Engineer: Which surface of the target does the binder cover? The target is a DUF3343 domain-containing protein from Bacillota, possibly just one domain of it, and the binder is a nanobody.

Target sequence: MNRYIATFYTHLSALLSFQALQNADIPVRMLPVPRTLSSSCGTCVQFSAETDCRALLDTDTEAIYLAGTTGYILLWRSET

Starting nanobody: EVQLVESGGGLVQAGGSLRLSCVASGIDAKLDMTAWYRQPPGNERDWVATIYEDLTVFADSVKGRFTVSRDNAKNTLYLQMNSLEPEDTATYYCWDPEGDIWGQGTLVTVSS

This is the structural model for those sequences.
Amino acid sequence: MNRYIATFYTHLSALLSFQALQNADIPVRMLPVPRTLSSSCGTCVQFSAETDCRALLDTDTEAIYLAGTTGYILLWRSET
Amino acid sequence: EVQLVESGGGLVQAGGSLRLSCVASGIDAKLDMTAWYRQPPGNERDWVATIYEDLTVFADSVKGRFTVSRDNAKNTLYLQMNSLEPEDTATYYCWDPEGDIWGQGTLVTVSS
């Protein structure tokens, strides 16, 4: 199990991605974007899964990070 | 410039209900996305629920017991809490992500 944070371009994308993860029984919560990260939207989702669950996240997902004990590792960022 | 003020907290017995209010004032009359958080005594703030327009999402621990509604004419967000448990005891805050604005909180105490 890995802990991930996904950031989004819009509030709607954050909410839709949360719903998709929760409906898939993936442990997920919303939280304010950590101060060490920059994001277009001030809220993000934190989830615990075997993979980064990219397919469940909304198309307007901005970035996906692996959350460690001391920081975040960028795994993927939208090209746009 | 935006201010959020929570109210409606109090003492309630387990199994009871409370309705909290979050009133927004200032330049931003629009509550696009707003969230409820709670901080149990001696613990970190924990996410409870988020509303965007008519869509709502809830933490697993409160799903089915809490609901959220909005009165746009009053710039007010409501948290209806039913079937309260002692574990729901916390200070409840509303949060506006756009401005990173928090209210001062309202204390809810659920007695067994």
């Amino acid at each position: 199990m890995n802990r991930y944070i996904a950031t989004f371009y819009t509030h709607l994308s954050a909410l839709l991605s949360f719903q998709a993860l929760q409906n898939a029984d993936i442990p997920v919560r919303m939280l304010p974007v950590p101060r060490t990260l920059s994001s277009s939207c001030g809220t993000c989702v934190q989830f615990s899964a075997e993979t980064d669950c990219r397919a469940l996240l909304d198309t307007d997902t901005e970035a996906i990070y692996l959350a460690g004990t001391t920081g975040y590792i960028l795994l993927w960022r939208s090209e746009t | 410039e935006v201010q959020l003020v929570e109210s409606g907290g109090g003492l309630v017995q387990a199994g009871g209900s409370l309705r909290l209010s979050c009133v927004a004032s200032g330049i931003d009359a629009k509550l696009d996305m707003t969230a409820w958080y709670r901080q149990p005594p001696g613990n970190e703030r924990d996410w409870v629920a988020t509303i965007y327009e008519d869509l709502t999402v809830f933490a697993d621990s409160v799903k089915g017991r809490f609901t959220v509604s909005r009165d746009n004419a009053k710039n007010t967000l409501y948290l209806q809490m039913n079937s309260l448990e002692p574990e729901d005891t916390a200070t409840y805050y509303c949060w506006d992500p756009e401005g990173d604005i928090w209210g001062q909180g309202t204390l809810v105490t659920v007695s067994s």

Analyst: It covers a helical face running from target H11 to Q22, the neighbouring strand from R29 to P32, and the area around T43. Both the nanobody's CDR loops and its framework take part. Numbering is sequential along each chain, not by an antibody scheme. All structures and binding effects here are computational judgments of a modelled interface, not measurements. Each mutant is compared with the parent, the best design up to that point.

Engineer: What would you expect P97N, in CDR3, to do to binding?

Analyst: Probably strengthen it greatly. Binder P97 rests against target H11. Asparagine instead lies against G42 and hydrogen-bonds to T43, including its backbone. Proline's side chain cannot make such bonds, so this polar anchoring plausibly explains the gain. This mutant becomes the parent.

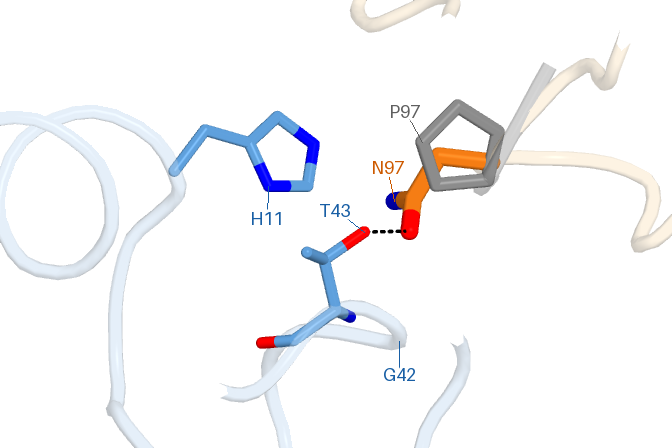
P97N near target H11, G42 and T43, with the old side chain gray, the new one orange and target residues blue. These views use one predicted model apiece and draw its polar contacts as dashes; the discussion ignores those that don't recur across predictions.

Engineer: Does V57I, in CDR2, improve or worsen binding?

Analyst: It is predicted to worsen it sharply. Binder V57 nestles among target L15, F18, Q19 and M30. Isoleucine loses L15, and binder T50 comes away from M30. The extra carbon may crowd a snug site, so valine stays.

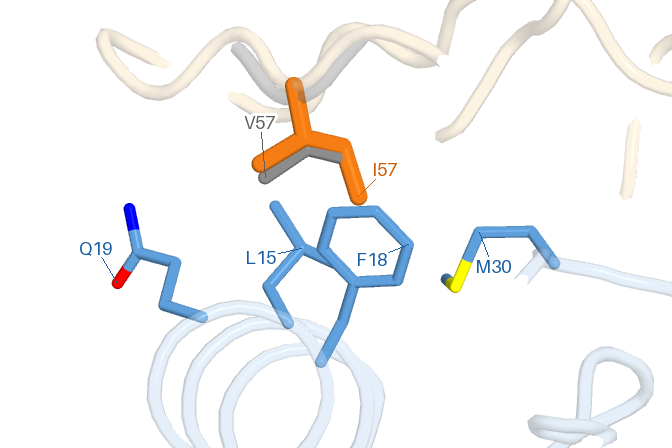
V57I with target L15, F18, Q19 and M30.

Engineer: How would L55F, also in CDR2, change the interaction?

Analyst: It likely wouldn't change it. Leucine touches target L15, and phenylalanine reaches L12 as well. However, binder Y52 gives up L12 and binder W95 gives up T43, so the ring seems to redistribute contact without adding much. The parent keeps leucine.

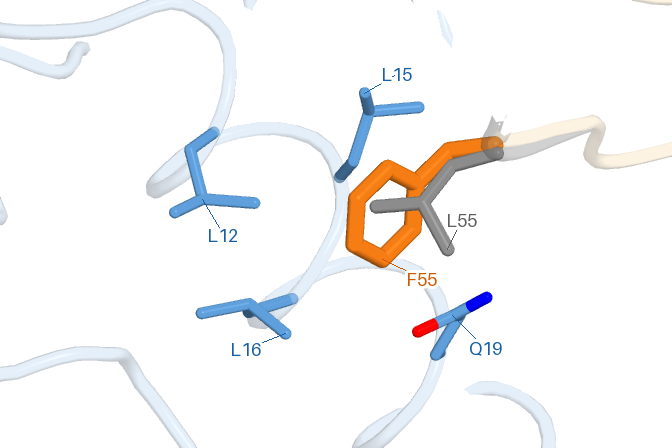
L55F beside target L12, L15, L16 and Q19.

Engineer: In what direction, if any, would V57L move binding?

Analyst: Far downward, by the prediction. Leucine keeps target L15, F18 and Q19 but misses M30, and binder W95 leaves T43. Leucine and isoleucine are both hydrophobic and both larger than valine, which suggests that size is the trouble.

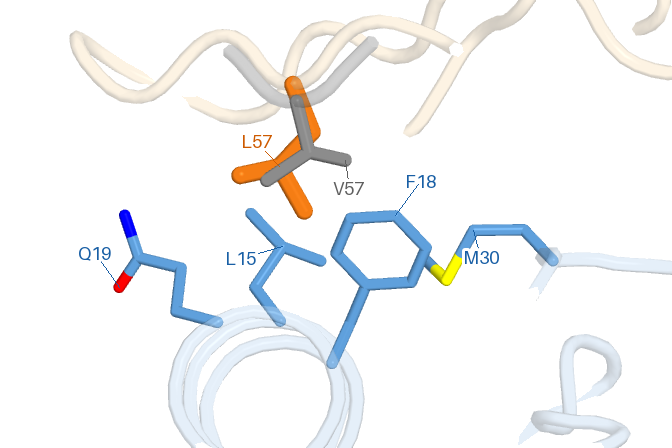
V57L among target L15, F18, Q19 and M30.

Engineer: Does Y52D, in CDR2, give stronger binding than the parent?

Analyst: No, predicted binding weakens greatly. Binder Y52 spans target H11, L12 and L15. Aspartate loses L12, and a new hydrogen bond from binder N97 to H11 does not compensate. A short, charged group is presumably a poor substitute for a ring against leucines.

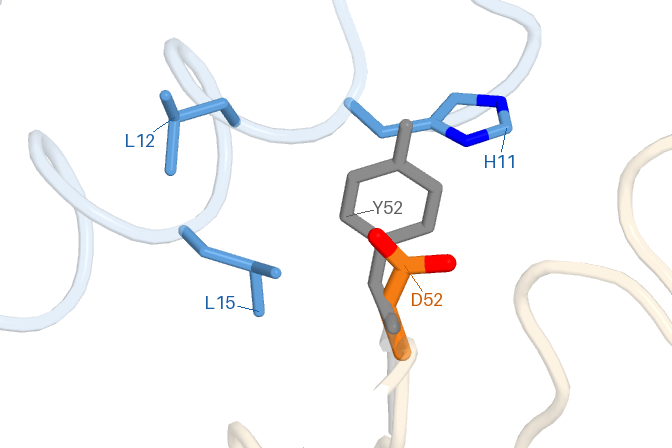
Y52D facing target H11, L12 and L15.

Engineer: Suppose I say M33V, in CDR1, would impair recognition of the target. True?

Analyst: True, the prediction is a severe impairment. In the parent, binder M33 touches target H11, L15 and T43, bridging helix and strand. With valine, the complex has no reliable modelled arrangement. A short, branched side chain probably cannot span that gap.

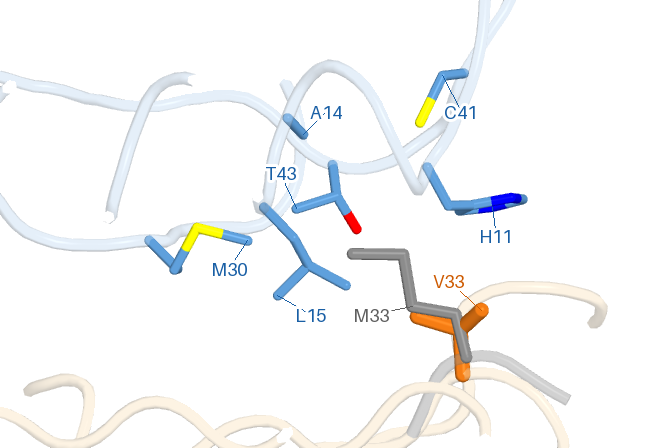
M33V with target H11, A14, L15, M30, C41 and T43.

Engineer: What do you expect from T50F, in CDR2?

Analyst: Probably much weaker binding. Binder T50 sits against target M30, whereas the phenylalanine mutant cannot be placed with confidence. A ring can suit methionine chemically, so I suspect a lack of room, though there are no dependable contacts to confirm it.

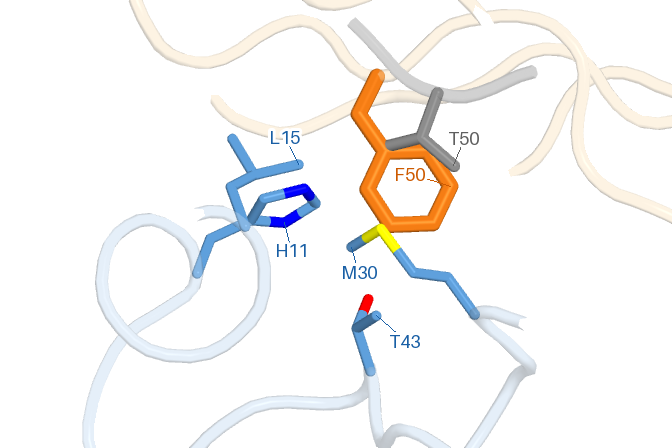
T50F near target H11, L15, M30 and T43.

Engineer: Is W95I, in CDR3, better or worse for binding?

Analyst: Much worse, as modelled. Binder W95 lies against target P32 and T43, and with isoleucine the docking becomes uncertain. Aromatic faces stack well on proline rings, and isoleucine may offer too little flat surface to do the same.

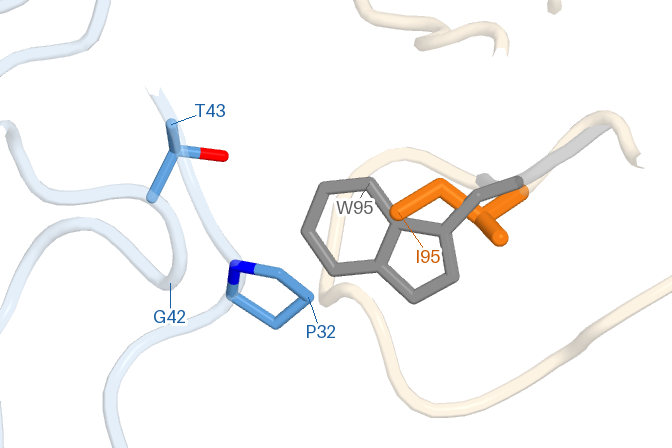
W95I laid onto the parent's pose, with target P32, G42 and T43.

Engineer: How would V57Y affect the interaction?

Analyst: It would be expected to weaken it drastically. Valine's fit among target L15, F18, Q19 and M30 gives way to no trustworthy binding arrangement. Tyrosine is bulkier than either isoleucine or leucine, which supports the idea of limited space.

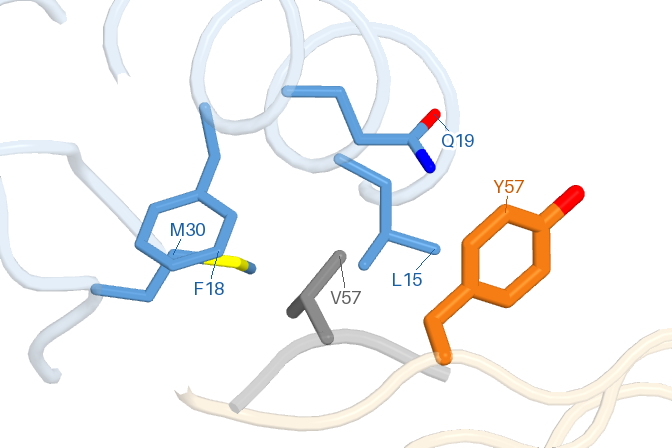
V57Y amid target L15, F18, Q19 and M30.

Engineer: Which way would V57T move binding, if at all?

Analyst: Predicted binding stays put. Threonine retains target L15, F18 and M30, though it drops Q19 and binder W95 loses T43. It has nearly valine's shape, with a hydroxyl replacing a methyl, so fit seems to matter more here than strict hydrophobicity. With no gain, the parent keeps valine.

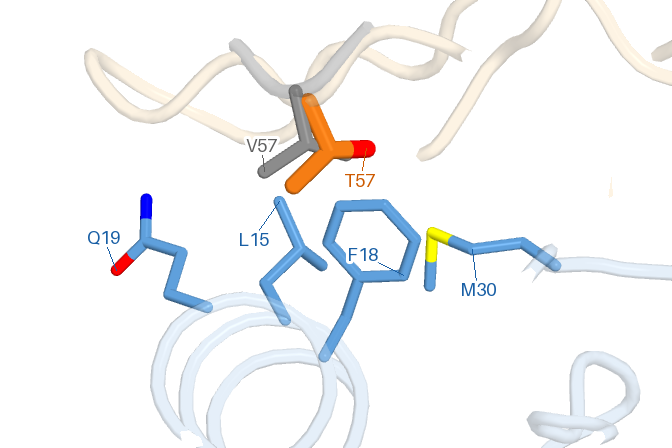
V57T alongside target L15, F18, Q19 and M30.

Engineer: Does N97Q bind more strongly than the parent?

Analyst: No, computed binding falls steeply. Asparagine touches target G42 and hydrogen-bonds to T43, while glutamine leaves the binder's placement unresolved. The amide is the same but sits a carbon farther out, which probably spoils the hydrogen-bond geometry.

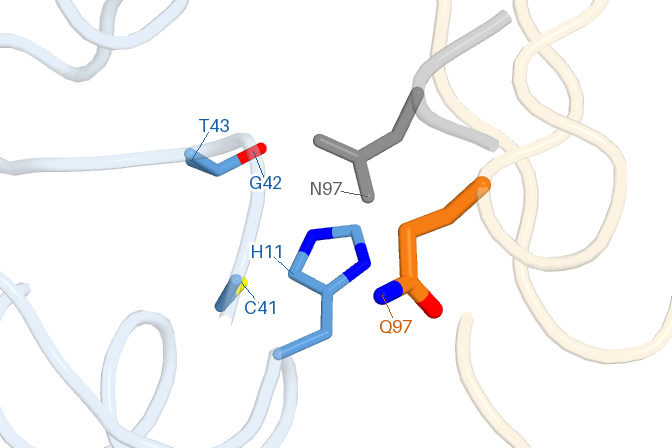
N97Q near target H11, C41, G42 and T43.

Engineer: Is it true that F58M, in CDR2, would impair recognition?

Analyst: Not true; predicted recognition holds steady. Binder residue 58 hydrogen-bonds to target Q22 through its own backbone, which methionine does equally well. Binder Y52 loses L12 and W95 loses T43 at no evident cost. The mutation is not carried forward.

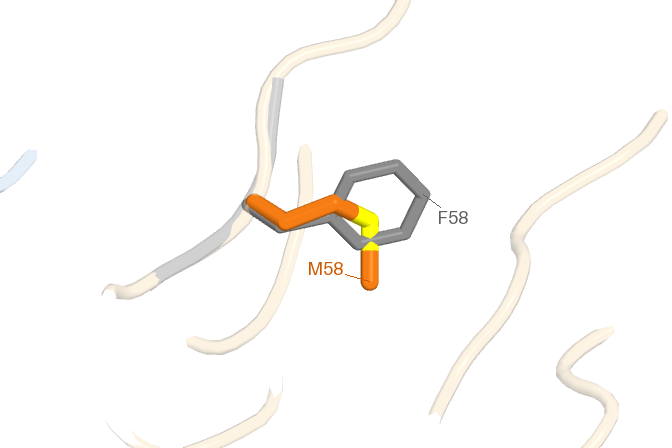
F58M, with no target residue close enough to be drawn.

Engineer: What would Y52R do to binding strength?

Analyst: Probably reduce it a great deal. Tyrosine covers target H11, L12 and L15, but the arginine mutant has no well-defined position on the target. With both aspartate and arginine faring badly, this patch seems to prefer a broad, uncharged ring.

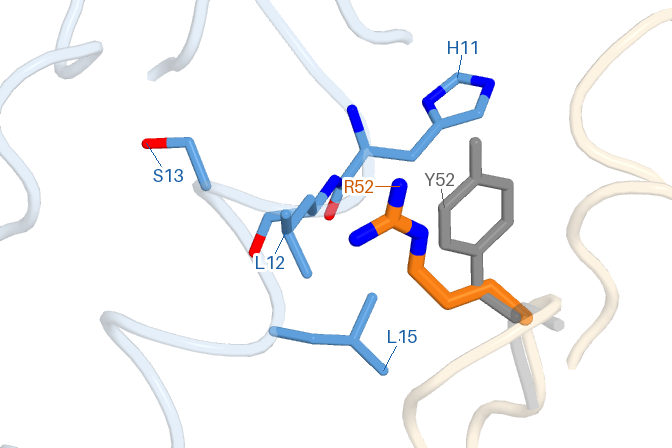
Y52R laid onto the parent's pose, with target H11, L12, S13 and L15.

Engineer: Does N97L help or hurt binding?

Analyst: It is predicted to hurt badly. The parent's asparagine sits by target G42 and bonds to T43; with leucine, no convincing complex emerges. Leucine is similar in size, but its side chain cannot hydrogen-bond. Taken with glutamine, this suggests the site needs both polarity and the proper length.

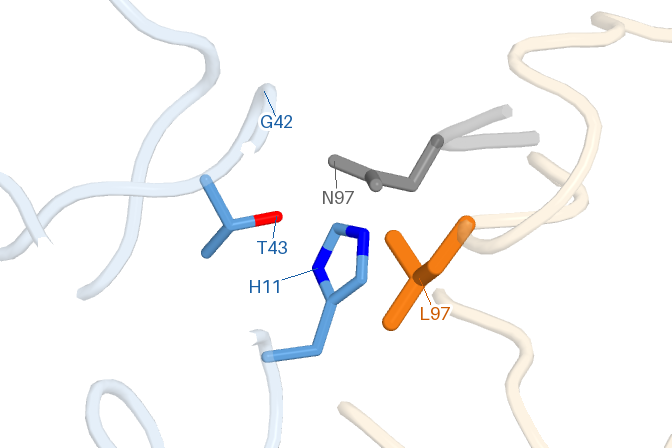
N97L beside target H11, G42 and T43.

Engineer: How would A59N, in CDR2, alter the interaction?

Analyst: It likely makes no difference. Neither alanine nor asparagine touches the target consistently, so the new amide apparently finds no partner there. Binder W95 slips off target T43, but the parent and mutant are comparable, and alanine stays.

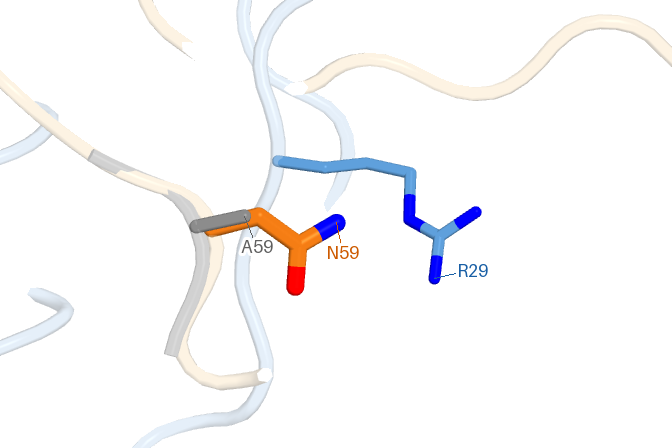
A59N near target R29.

Engineer: In which direction, if either, would E98D, in CDR3, shift binding?

Analyst: Upward, in the prediction. Binder E98 has no lasting contact with the target, whereas aspartate hydrogen-bonds to target H11. The charge is unchanged, so the shorter chain probably holds its carboxylate in a better position. The gain comes even though binder W95 loses T43. This mutant, carrying P97N+E98D, becomes the parent.

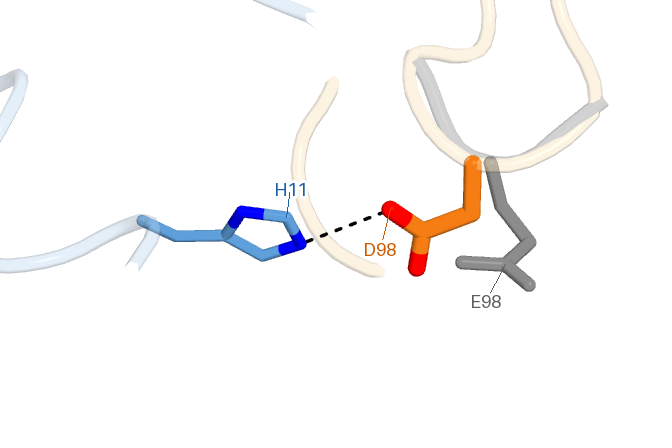
E98D next to target H11.

Engineer: Does Y52G produce stronger binding than this parent?

Analyst: No, modelled binding is far weaker. Glycine forfeits tyrosine's contacts with target H11, L12 and L15. Binder V57 also loses Q19 and M30, and binder K63 loses its hydrogen bond to Q22. Glycine adds no charge, so the missing ring seems costly in itself, perhaps because it also helps seat CDR2.

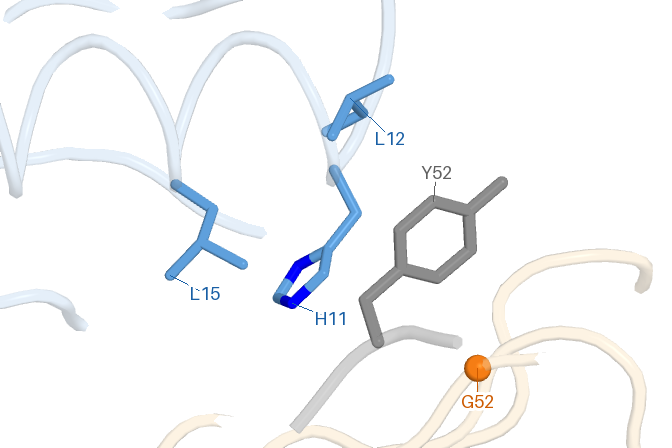
Y52G opposite target H11, L12 and L15.

Engineer: Would it be true to say M33F impairs recognition?

Analyst: True, it is predicted to suffer, though the drop is less severe than with valine. Phenylalanine touches target H11, L15 and T43 just as methionine does, so the contacts alone do not explain it. Methionine may combine the reach valine lacks with the flexibility a ring lacks, and it stays.

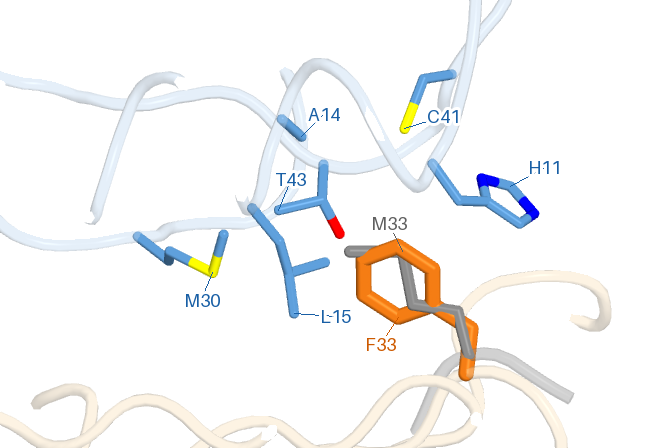
M33F with target H11, A14, L15, M30, C41 and T43.

Engineer: Which design comes out best overall?

Analyst: The P97N+E98D nanobody, which is predicted to bind far better than the starting one and has a confidently modelled interface.

Final sequence: EVQLVESGGGLVQAGGSLRLSCVASGIDAKLDMTAWYRQPPGNERDWVATIYEDLTVFADSVKGRFTVSRDNAKNTLYLQMNSLEPEDTATYYCWDNDGDIWGQGTLVTVSS

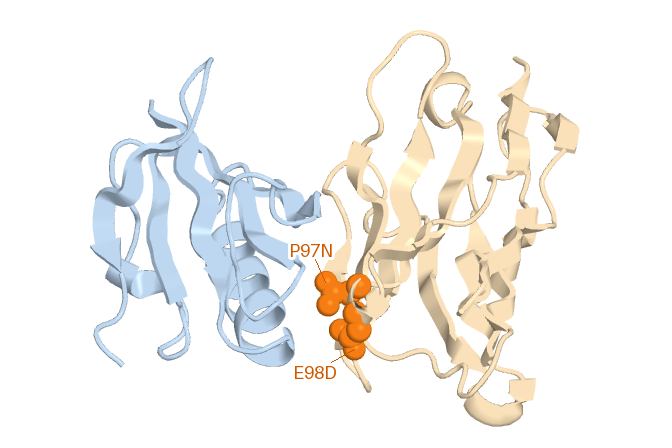
The final complex, with the target pale blue, the binder pale orange, and the side chains changed by P97N+E98D as orange spheres.

Engineer: So what does this target want from a binder?

Analyst: The predictions favor a closely fitted, largely hydrophobic centre with short polar side chains in CDR3. On the binder, that means asparagine at 97 for target T43 and aspartate at 98 for target H11. It also means flexible methionine at 33, tyrosine at 52 over the helix, tryptophan at 95 against target P32, a small residue such as threonine at 50, and valine or threonine at 57.

The binder's framework contributes too, though no mutant probes it. Y37 and W102 touch target P32, W47 lies against F18, R29 and M30, D46 forms a salt bridge with R29, and D60 and K63 hydrogen-bond to Q22. Binder positions 55, 58 and 59 each tolerate the substitution tried, and W95's contact with target T43 looks dispensable.

The predictions argue against extra bulk at 50 or 57, losing the rings at 52 or 95, a short or rigid replacement at 33, and a longer or nonpolar side chain at 97.